A lone tryptophan sits in a loop of the nucleoid-associated protein BN778_00822, from the Terrabacteria group, beside a helical surface where acidic side chains surround methionines and an isoleucine. This is the target site for the nanobody variants compared here. All structures and binding outcomes are computed predictions, not measurements.

The target sequence is: MNIQNLMAQAQKMQKEISKKKEEIDNTTFEGVSEWIKVEMNGKKEIEKVKVIFDGIIEEDDKEMLEDMIKIAVNDAVKKIDKEVENKMGAYGSSFNGLF

The starting nanobody is: EVQLVESGGGLVQPGGSLRLSCAASGFTDLNYVLGWFRQAPGQEREFVAWISIKRDYTWYSDSAKGRFTISRDNAKNTVYLQMNSLKPEDTGVYFCAKGRRFDSQAARVDSWGQGTQVTVSS

Predicted structure:
């Protein structure tokens, strides 16, 4: 195997990794709790937050609301991280960081 | 003072079911959560599920979602964990827990029960 073939293979792999990252970045992921639905893209930018609780949120519900928001946001983040691992693996993410 | 007494543990084959109970007493208000953590040998206590005493909202760990259901009776003195489709990975001591918030960290738990053993093996 000569050096030009190794360089071409490396460039192809780098391009494939970058394409997969871009696809994930443009995918919408949903995080959910009993009160909250969050839509987040693969860059972990929140695109939408919706209160899905079909009732009245009272003054003494503030701490539970905070918990419900936290749960929904972290659920979305966890789904993104799982998708990155599934598509690129832990070392695949390191390749993206190198570029 | 809050007291938590677990029961319902046992030996069950993979795919089986168990229902854990936690008799809870000493409540002073409704601004707390009750739930379950579990501990396999040599491991830290792992969050399983919470239920809020006010209005019975629930939260589950990823490993519990879809297989376990937390509930309370209408007298609100007993919390249940219905565990279905049990796997060997579910083996451990299950602790009833009392806390203030939906938090998965064992360090944030206010009070623990003494635990009940669940063993899932063929």
């Amino acid at each position: 195997m000569n050096i030009q073939n190794l360089m071409a293979q490396a460039q192809k792999m780098q391009k494939e990794i970058s394409k997969k990252k871009e696809e994930i970045d443009n995918t919408t992921f949903e995080g959910v709790s009993e009160w909250i639905k969050v839509e987040m893209n693969g860059k972990k930018e929140i695109e939408k937050v919706k209160v899905i609780f079909d009732g009245i949120i009272e003054e003494d519900d503030k701490e539970m609301l905070e918990d419900m928001i936290k749960i929904a946001v972290n659920d979305a983040v966890k789904k993104i991280d799982k998708e990155v691992e599934n598509k690129m693996g832990a070392y695949g993410s390191s390749f993206n960081g190198l570029f | 003072e809050v007291q938590l007494v677990e029961s319902g543990g046992g030996l069950v084959q993979p795919g089986g079911s168990l229902r854990l109970s936690c008799a809870a007493s000493g409540f002073t208000d409704l601004n707390y959560v009750l739930g379950w953590f579990r501990q396999a040998p040599g491991q830290e206590r792992e969050f399983v599920a919470w239920i809020s005493i006010k209005r019975d909202y629930t939260w589950y760990s990823d490993s519990a979602k879809g297989r376990f259901t937390i509930s309370r009776d209408n007298a609100k003195n007993t919390v249940y964990l219905q565990m279905n489709s049990l796997k060997p990975e579910d083996t451990g001591v299950y602790f009833c827990a009392k806390g203030r918030r939906f938090d998965s960290q064992a360090a944030r738990v206010d009070s623990w029960g003494q635990g009940t053993q669940v063993t899932v093996s063929s």

Numbering is sequential along each chain, not by an antibody scheme. Each variant is made from the baseline, the best design so far, and compared with it.

Which way does binding move with threonine 58 to valine and aspartate 103 to asparagine? Sharply downward, by prediction. In the baseline, Thr58 in CDR2 hydrogen-bonds to target Glu34, while Asp103 in CDR3 has no lasting contact. The variant cannot be placed reliably on the target, so neither substitution can be singled out.

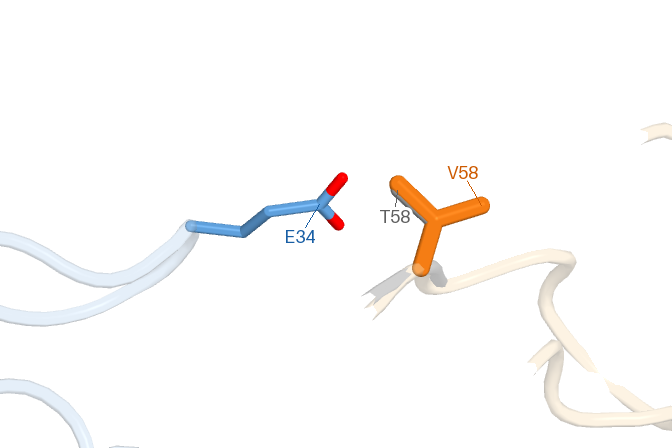
Threonine 58 to valine is overlaid on the earlier pose near target Glu34, with the old side chain gray, the new one orange and the target's residues blue. These views use one predicted model apiece and draw its polar contacts as dashes; some don't hold up in repeat predictions, and the text doesn't count them.

How would threonine 58 to tyrosine and arginine 101 to asparagine change engagement with the target? They greatly weaken modelled engagement. Arg101 in CDR3 forms salt bridges with target Glu66 and Asp67 and hydrogen-bonds to the backbone of Glu63. A short, neutral asparagine is unlikely to replace that network, though the second substitution and an uncertain pose leave the cause open.

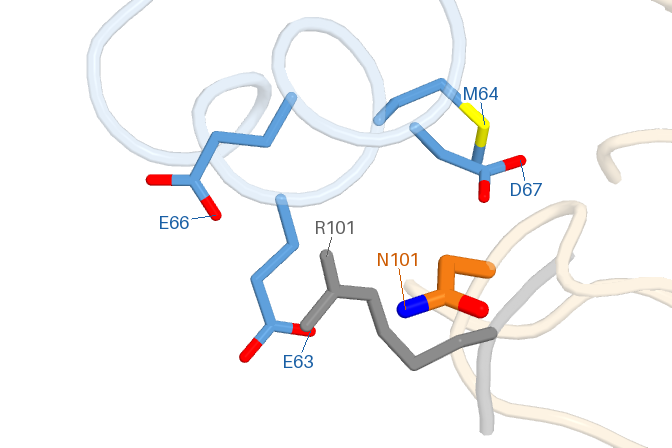
Arginine 101 to asparagine is shown with target Glu63, Met64, Glu66 and Asp67.

How does phenylalanine 102 to tyrosine fare against the baseline? It is predicted to fare far worse. Phe102 in CDR3 rests against target Met64, Asp67 and Ile71, with a backbone hydrogen bond to Asp67. An added hydroxyl may be unwelcome in this largely nonpolar spot, but no dependable pose confirms it.

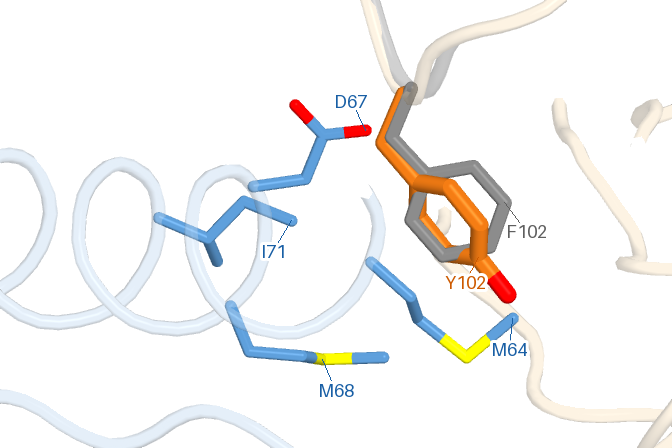
Phenylalanine 102 to tyrosine is shown with target Met64, Asp67, Met68 and Ile71.

What happens to binding in the variant with arginine 55 to lysine and arginine 101 to lysine? It is expected to go down. Arg55 in CDR2 pairs with target Asp61, and binder Arg101 with target Glu66 and Asp67. Both charges survive, yet the variant finds no clear pose, suggesting that charge alone is not enough in at least one position.

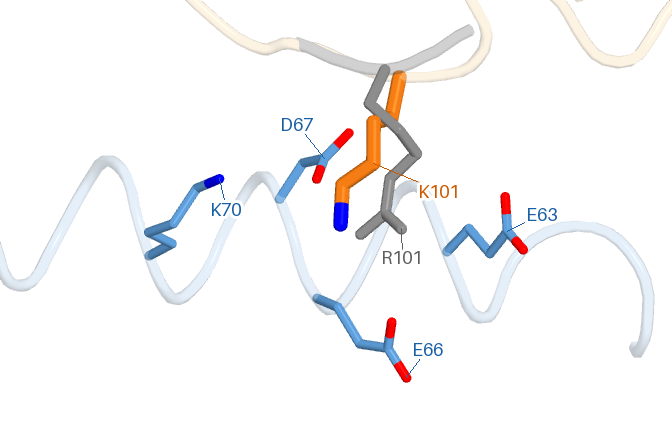
Arginine 101 to lysine is shown with target Glu63, Glu66, Asp67 and Lys70.

What happens when the binder carries arginine 55 to glutamate and tyrosine 57 to tryptophan? Predicted binding deteriorates severely. Binder Arg55 pairs with target Asp61, and Tyr57 in CDR2 lies against target Glu34, Trp35, Phe53 and Met68. Glutamate could repel the aspartate and tryptophan could crowd its neighbours, but the variant's placement is too uncertain to tell.

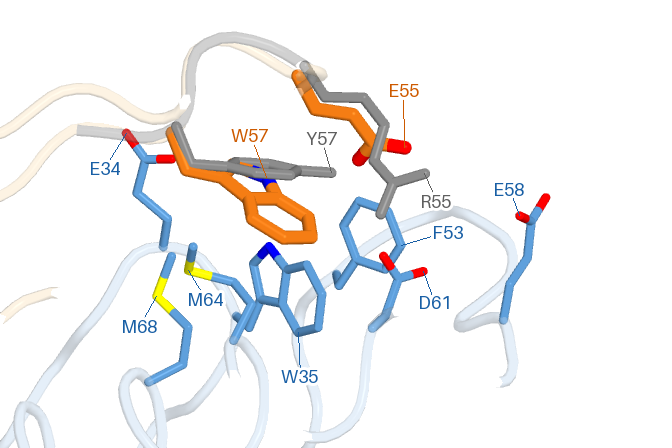
Tyrosine 57 to tryptophan and arginine 55 to glutamate are overlaid on the earlier pose near target Trp35, Phe53, Glu58 and Asp61.

What does arginine 55 to lysine alone do to binding? It strengthens predicted binding, and this variant becomes the baseline. Where arginine pairs only with target Asp61, lysine bridges both Glu58 and Asp61, so its compact charge seems to suit this acidic cluster. That points to position 101 as the likely problem in the double-lysine variant.

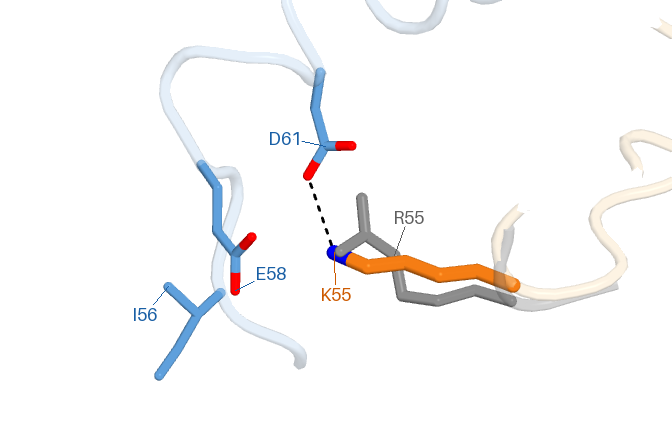
Arginine 55 to lysine is shown with target Ile56, Glu58 and Asp61.

In which direction do tryptophan 59 to tyrosine and alanine 106 to proline shift binding? Downward, in the model. Either ring at CDR2 position 59 touches target Ile71, and neither residue at CDR3 position 106 keeps a target contact. The contacts do not explain the decline.

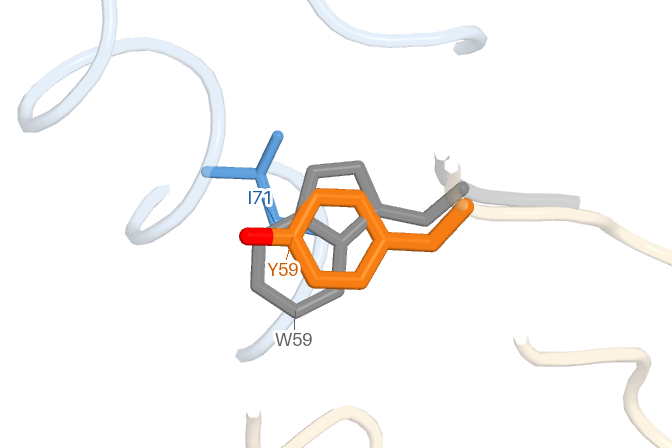
Tryptophan 59 to tyrosine is shown with target Ile71.

How would tyrosine 57 to phenylalanine and phenylalanine 102 to isoleucine alter engagement? They are predicted to weaken it greatly. Binder Tyr57 leans on the patch around target Trp35, and binder Phe102 on target Met64, Asp67, Met68 and Ile71. Losing either the hydroxyl at 57 or the flat ring at 102 could matter, and no trustworthy pose emerges to separate them.

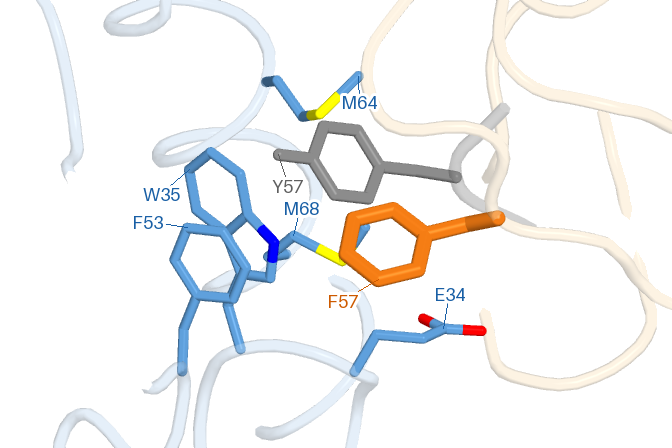
Tyrosine 57 to phenylalanine is shown with target Glu34, Trp35, Phe53, Met64 and Met68.

How does the variant with tyrosine 57 to lysine and arginine 101 to lysine compare with the baseline? It fares far worse in the prediction. Its pose is unresolved, but one lysine plausibly brings charge into the nonpolar patch at target Trp35 and Phe53. The other lacks arginine's broad hydrogen-bonding group for the acidic helix.

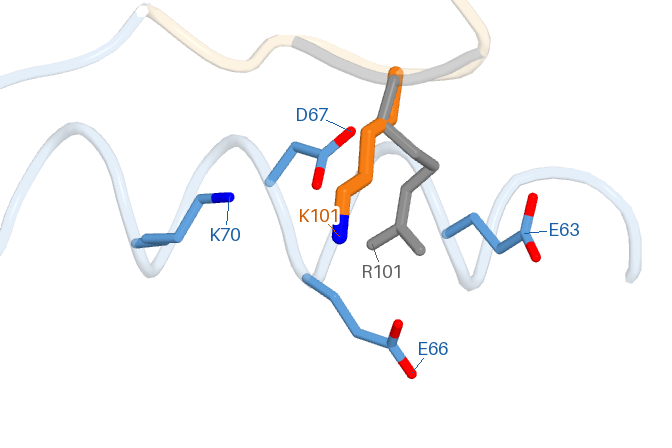
Arginine 101 to lysine is overlaid on the earlier pose near target Glu63, Glu66, Asp67 and Lys70.

What happens to binding with tryptophan 59 to tyrosine alone? It is expected to drop. Tyrosine still meets target Ile71, and binder Asp103 even gains a salt bridge to target Lys70. The larger tryptophan ring may cover the isoleucine better, and the decline evidently does not require proline at binder position 106.

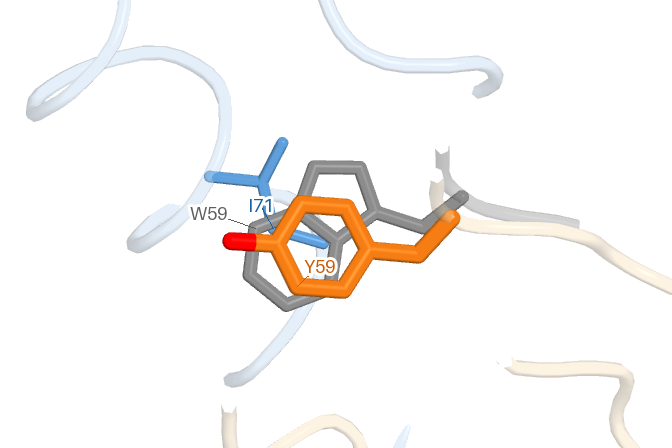
Tryptophan 59 to tyrosine appears beside target Ile71.

What becomes of binding when the binder carries aspartate 56 to glycine? Computed binding improves, and the substitution joins the baseline. Neither residue at this CDR2 position holds a target contact, but neighbouring Lys55 gains a salt bridge to target Asp60 and settles against Asp61. Removing a negative charge near an acidic surface, or freeing the backbone, may help the lysine reach them.

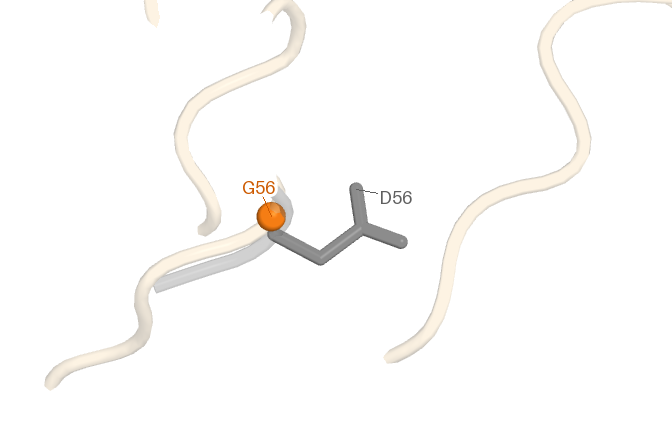
Aspartate 56 to glycine is shown with no target residue near enough to draw.

What does lysine 55 to tyrosine do to binding? It greatly weakens predicted binding. Salt bridges to target Glu58, Asp60 and Asp61 give way to contact with Trp35 and Asp61, including a hydrogen bond to the latter. Binder Tyr57 also loses touch with target Phe53 and Met64. New contacts from binder Asn31 and Lys54 apparently cannot compensate.

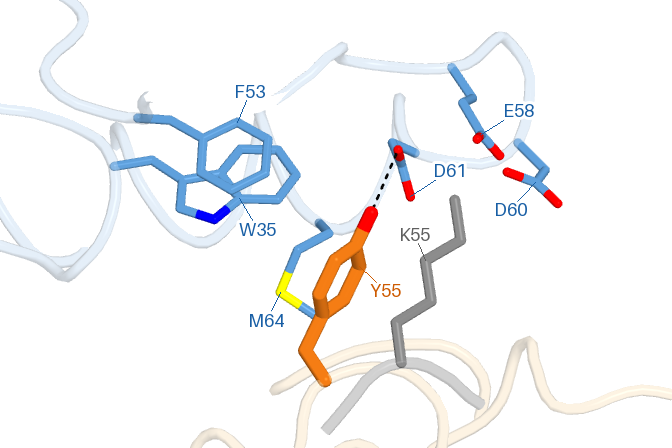
Lysine 55 to tyrosine is shown with target Trp35, Glu58, Asp60 and Asp61.

Which way does serine 52 to isoleucine move binding? Steeply downward, by prediction. Ser52 in CDR2 only grazes target Met64, whereas isoleucine presses against it. Binder Lys55 now also meets that methionine and loses its salt bridges to target Glu58 and Asp60, suggesting that the added bulk disturbs a more valuable interaction.

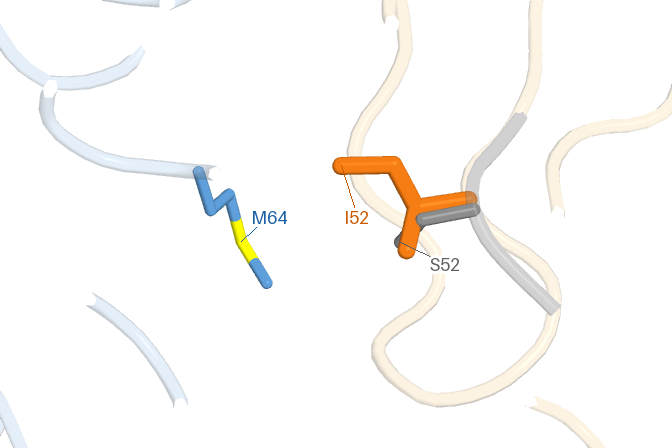
Serine 52 to isoleucine is shown with target Met64.

How would tryptophan 59 to tyrosine change engagement now that the baseline has Gly56? It again weakens modelled engagement. Both rings contact target Ile71, so the partner is unchanged, but the repeated result supports a preference for the larger ring.

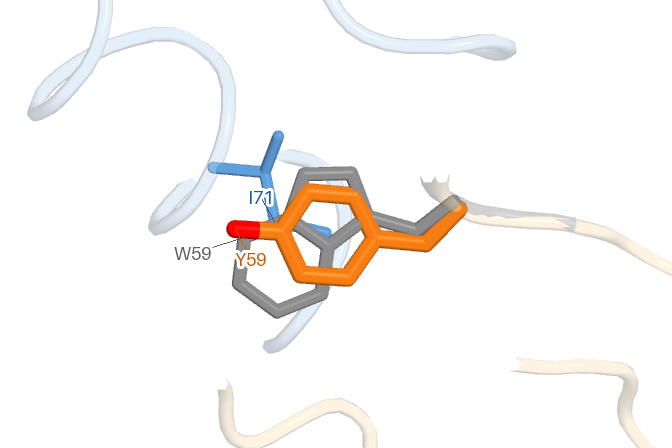
Tryptophan 59 to tyrosine is drawn next to target Ile71.

How does the variant with threonine 58 to phenylalanine and glutamine 105 to asparagine fare? It is predicted to fare better, and both substitutions enter the baseline. Binder position 58 trades a backbone hydrogen bond to target Glu34 for packing against that residue, while CDR3 position 105 has no lasting contact before or after. The ring may be responsible, but no variant isolates it.

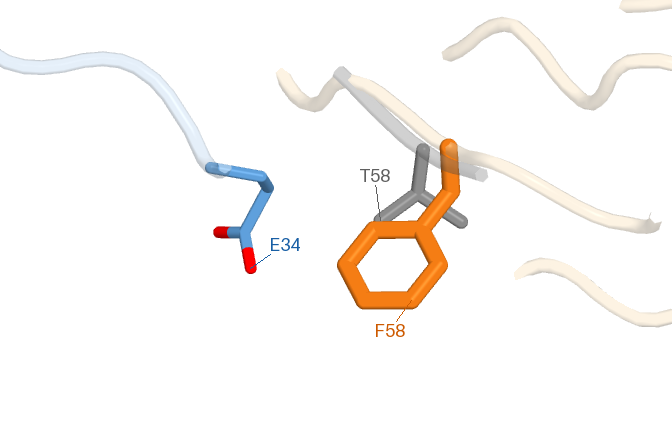
Threonine 58 to phenylalanine is shown with target Glu34.

What happens to binding with serine 52 to tryptophan and phenylalanine 102 to tyrosine? It is expected to fall a long way. Where serine merely brushes target Met64, tryptophan reaches Trp35, Asp61, Met64 and Met68, and binder Tyr102 keeps the phenylalanine's contacts. Binder Lys54 gains salt bridges, but Lys55 loses target Asp60 and binder Tyr57 exchanges target Met64 for Glu34. Bulk at 52 and tyrosine at 102 each fare badly alone, so both may contribute.

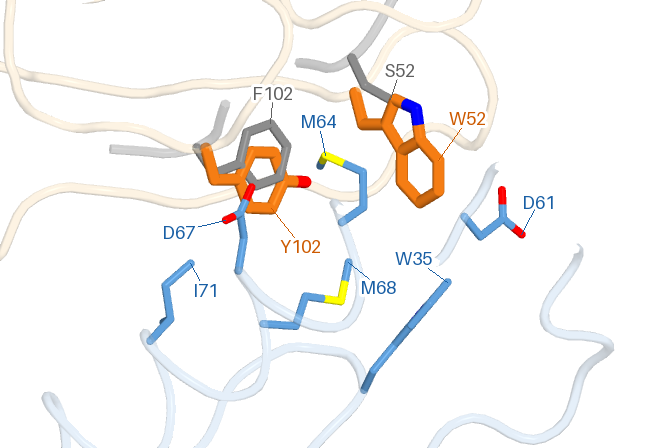
Phenylalanine 102 to tyrosine and serine 52 to tryptophan are shown with target Trp35, Asp61, Met64, Asp67, Met68 and Ile71.

The best design overall carries arginine 55 to lysine, aspartate 56 to glycine, threonine 58 to phenylalanine and glutamine 105 to asparagine. It is predicted to bind far better than the start, with a confidently modelled interface.

Its sequence is: EVQLVESGGGLVQPGGSLRLSCAASGFTDLNYVLGWFRQAPGQEREFVAWISIKKGYFWYSDSAKGRFTISRDNAKNTVYLQMNSLKPEDTGVYFCAKGRRFDSNAARVDSWGQGTQVTVSS

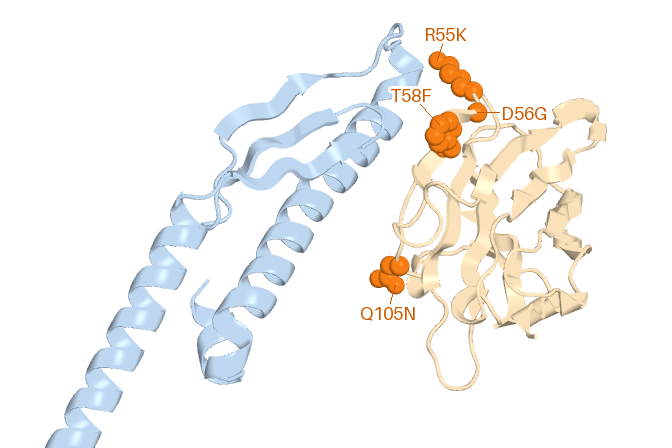
The whole final complex shows the target in pale blue and the binder in pale orange, with side chains that differ from the start as orange spheres.

Against this target, the predictions favor positive charges in CDR2 and CDR3 flanking a group of aromatic rings. Lysines at binder positions 54 and 55 serve the cluster of target Glu58, Asp60 and Asp61, with glycine preferred to aspartate at binder position 56. Arginine appears to suit position 101, facing target Glu63, Glu66 and Asp67, and framework Asp62 adds a salt bridge to target Lys78.

Among the rings, the favored design sets Tyr57 against target Trp35, Phe53 and Met64, binder Trp59 against target Ile71, and binder Phe102 against target Met64, Met68 and Ile71. Binder Phe58 fits beside target Glu34, though the evidence at positions 57 and 58 comes only from paired substitutions. The predictions argue against bulk at binder position 52, loss of the positive charge at 55, replacement of Arg101, and tyrosine at 59 or 102.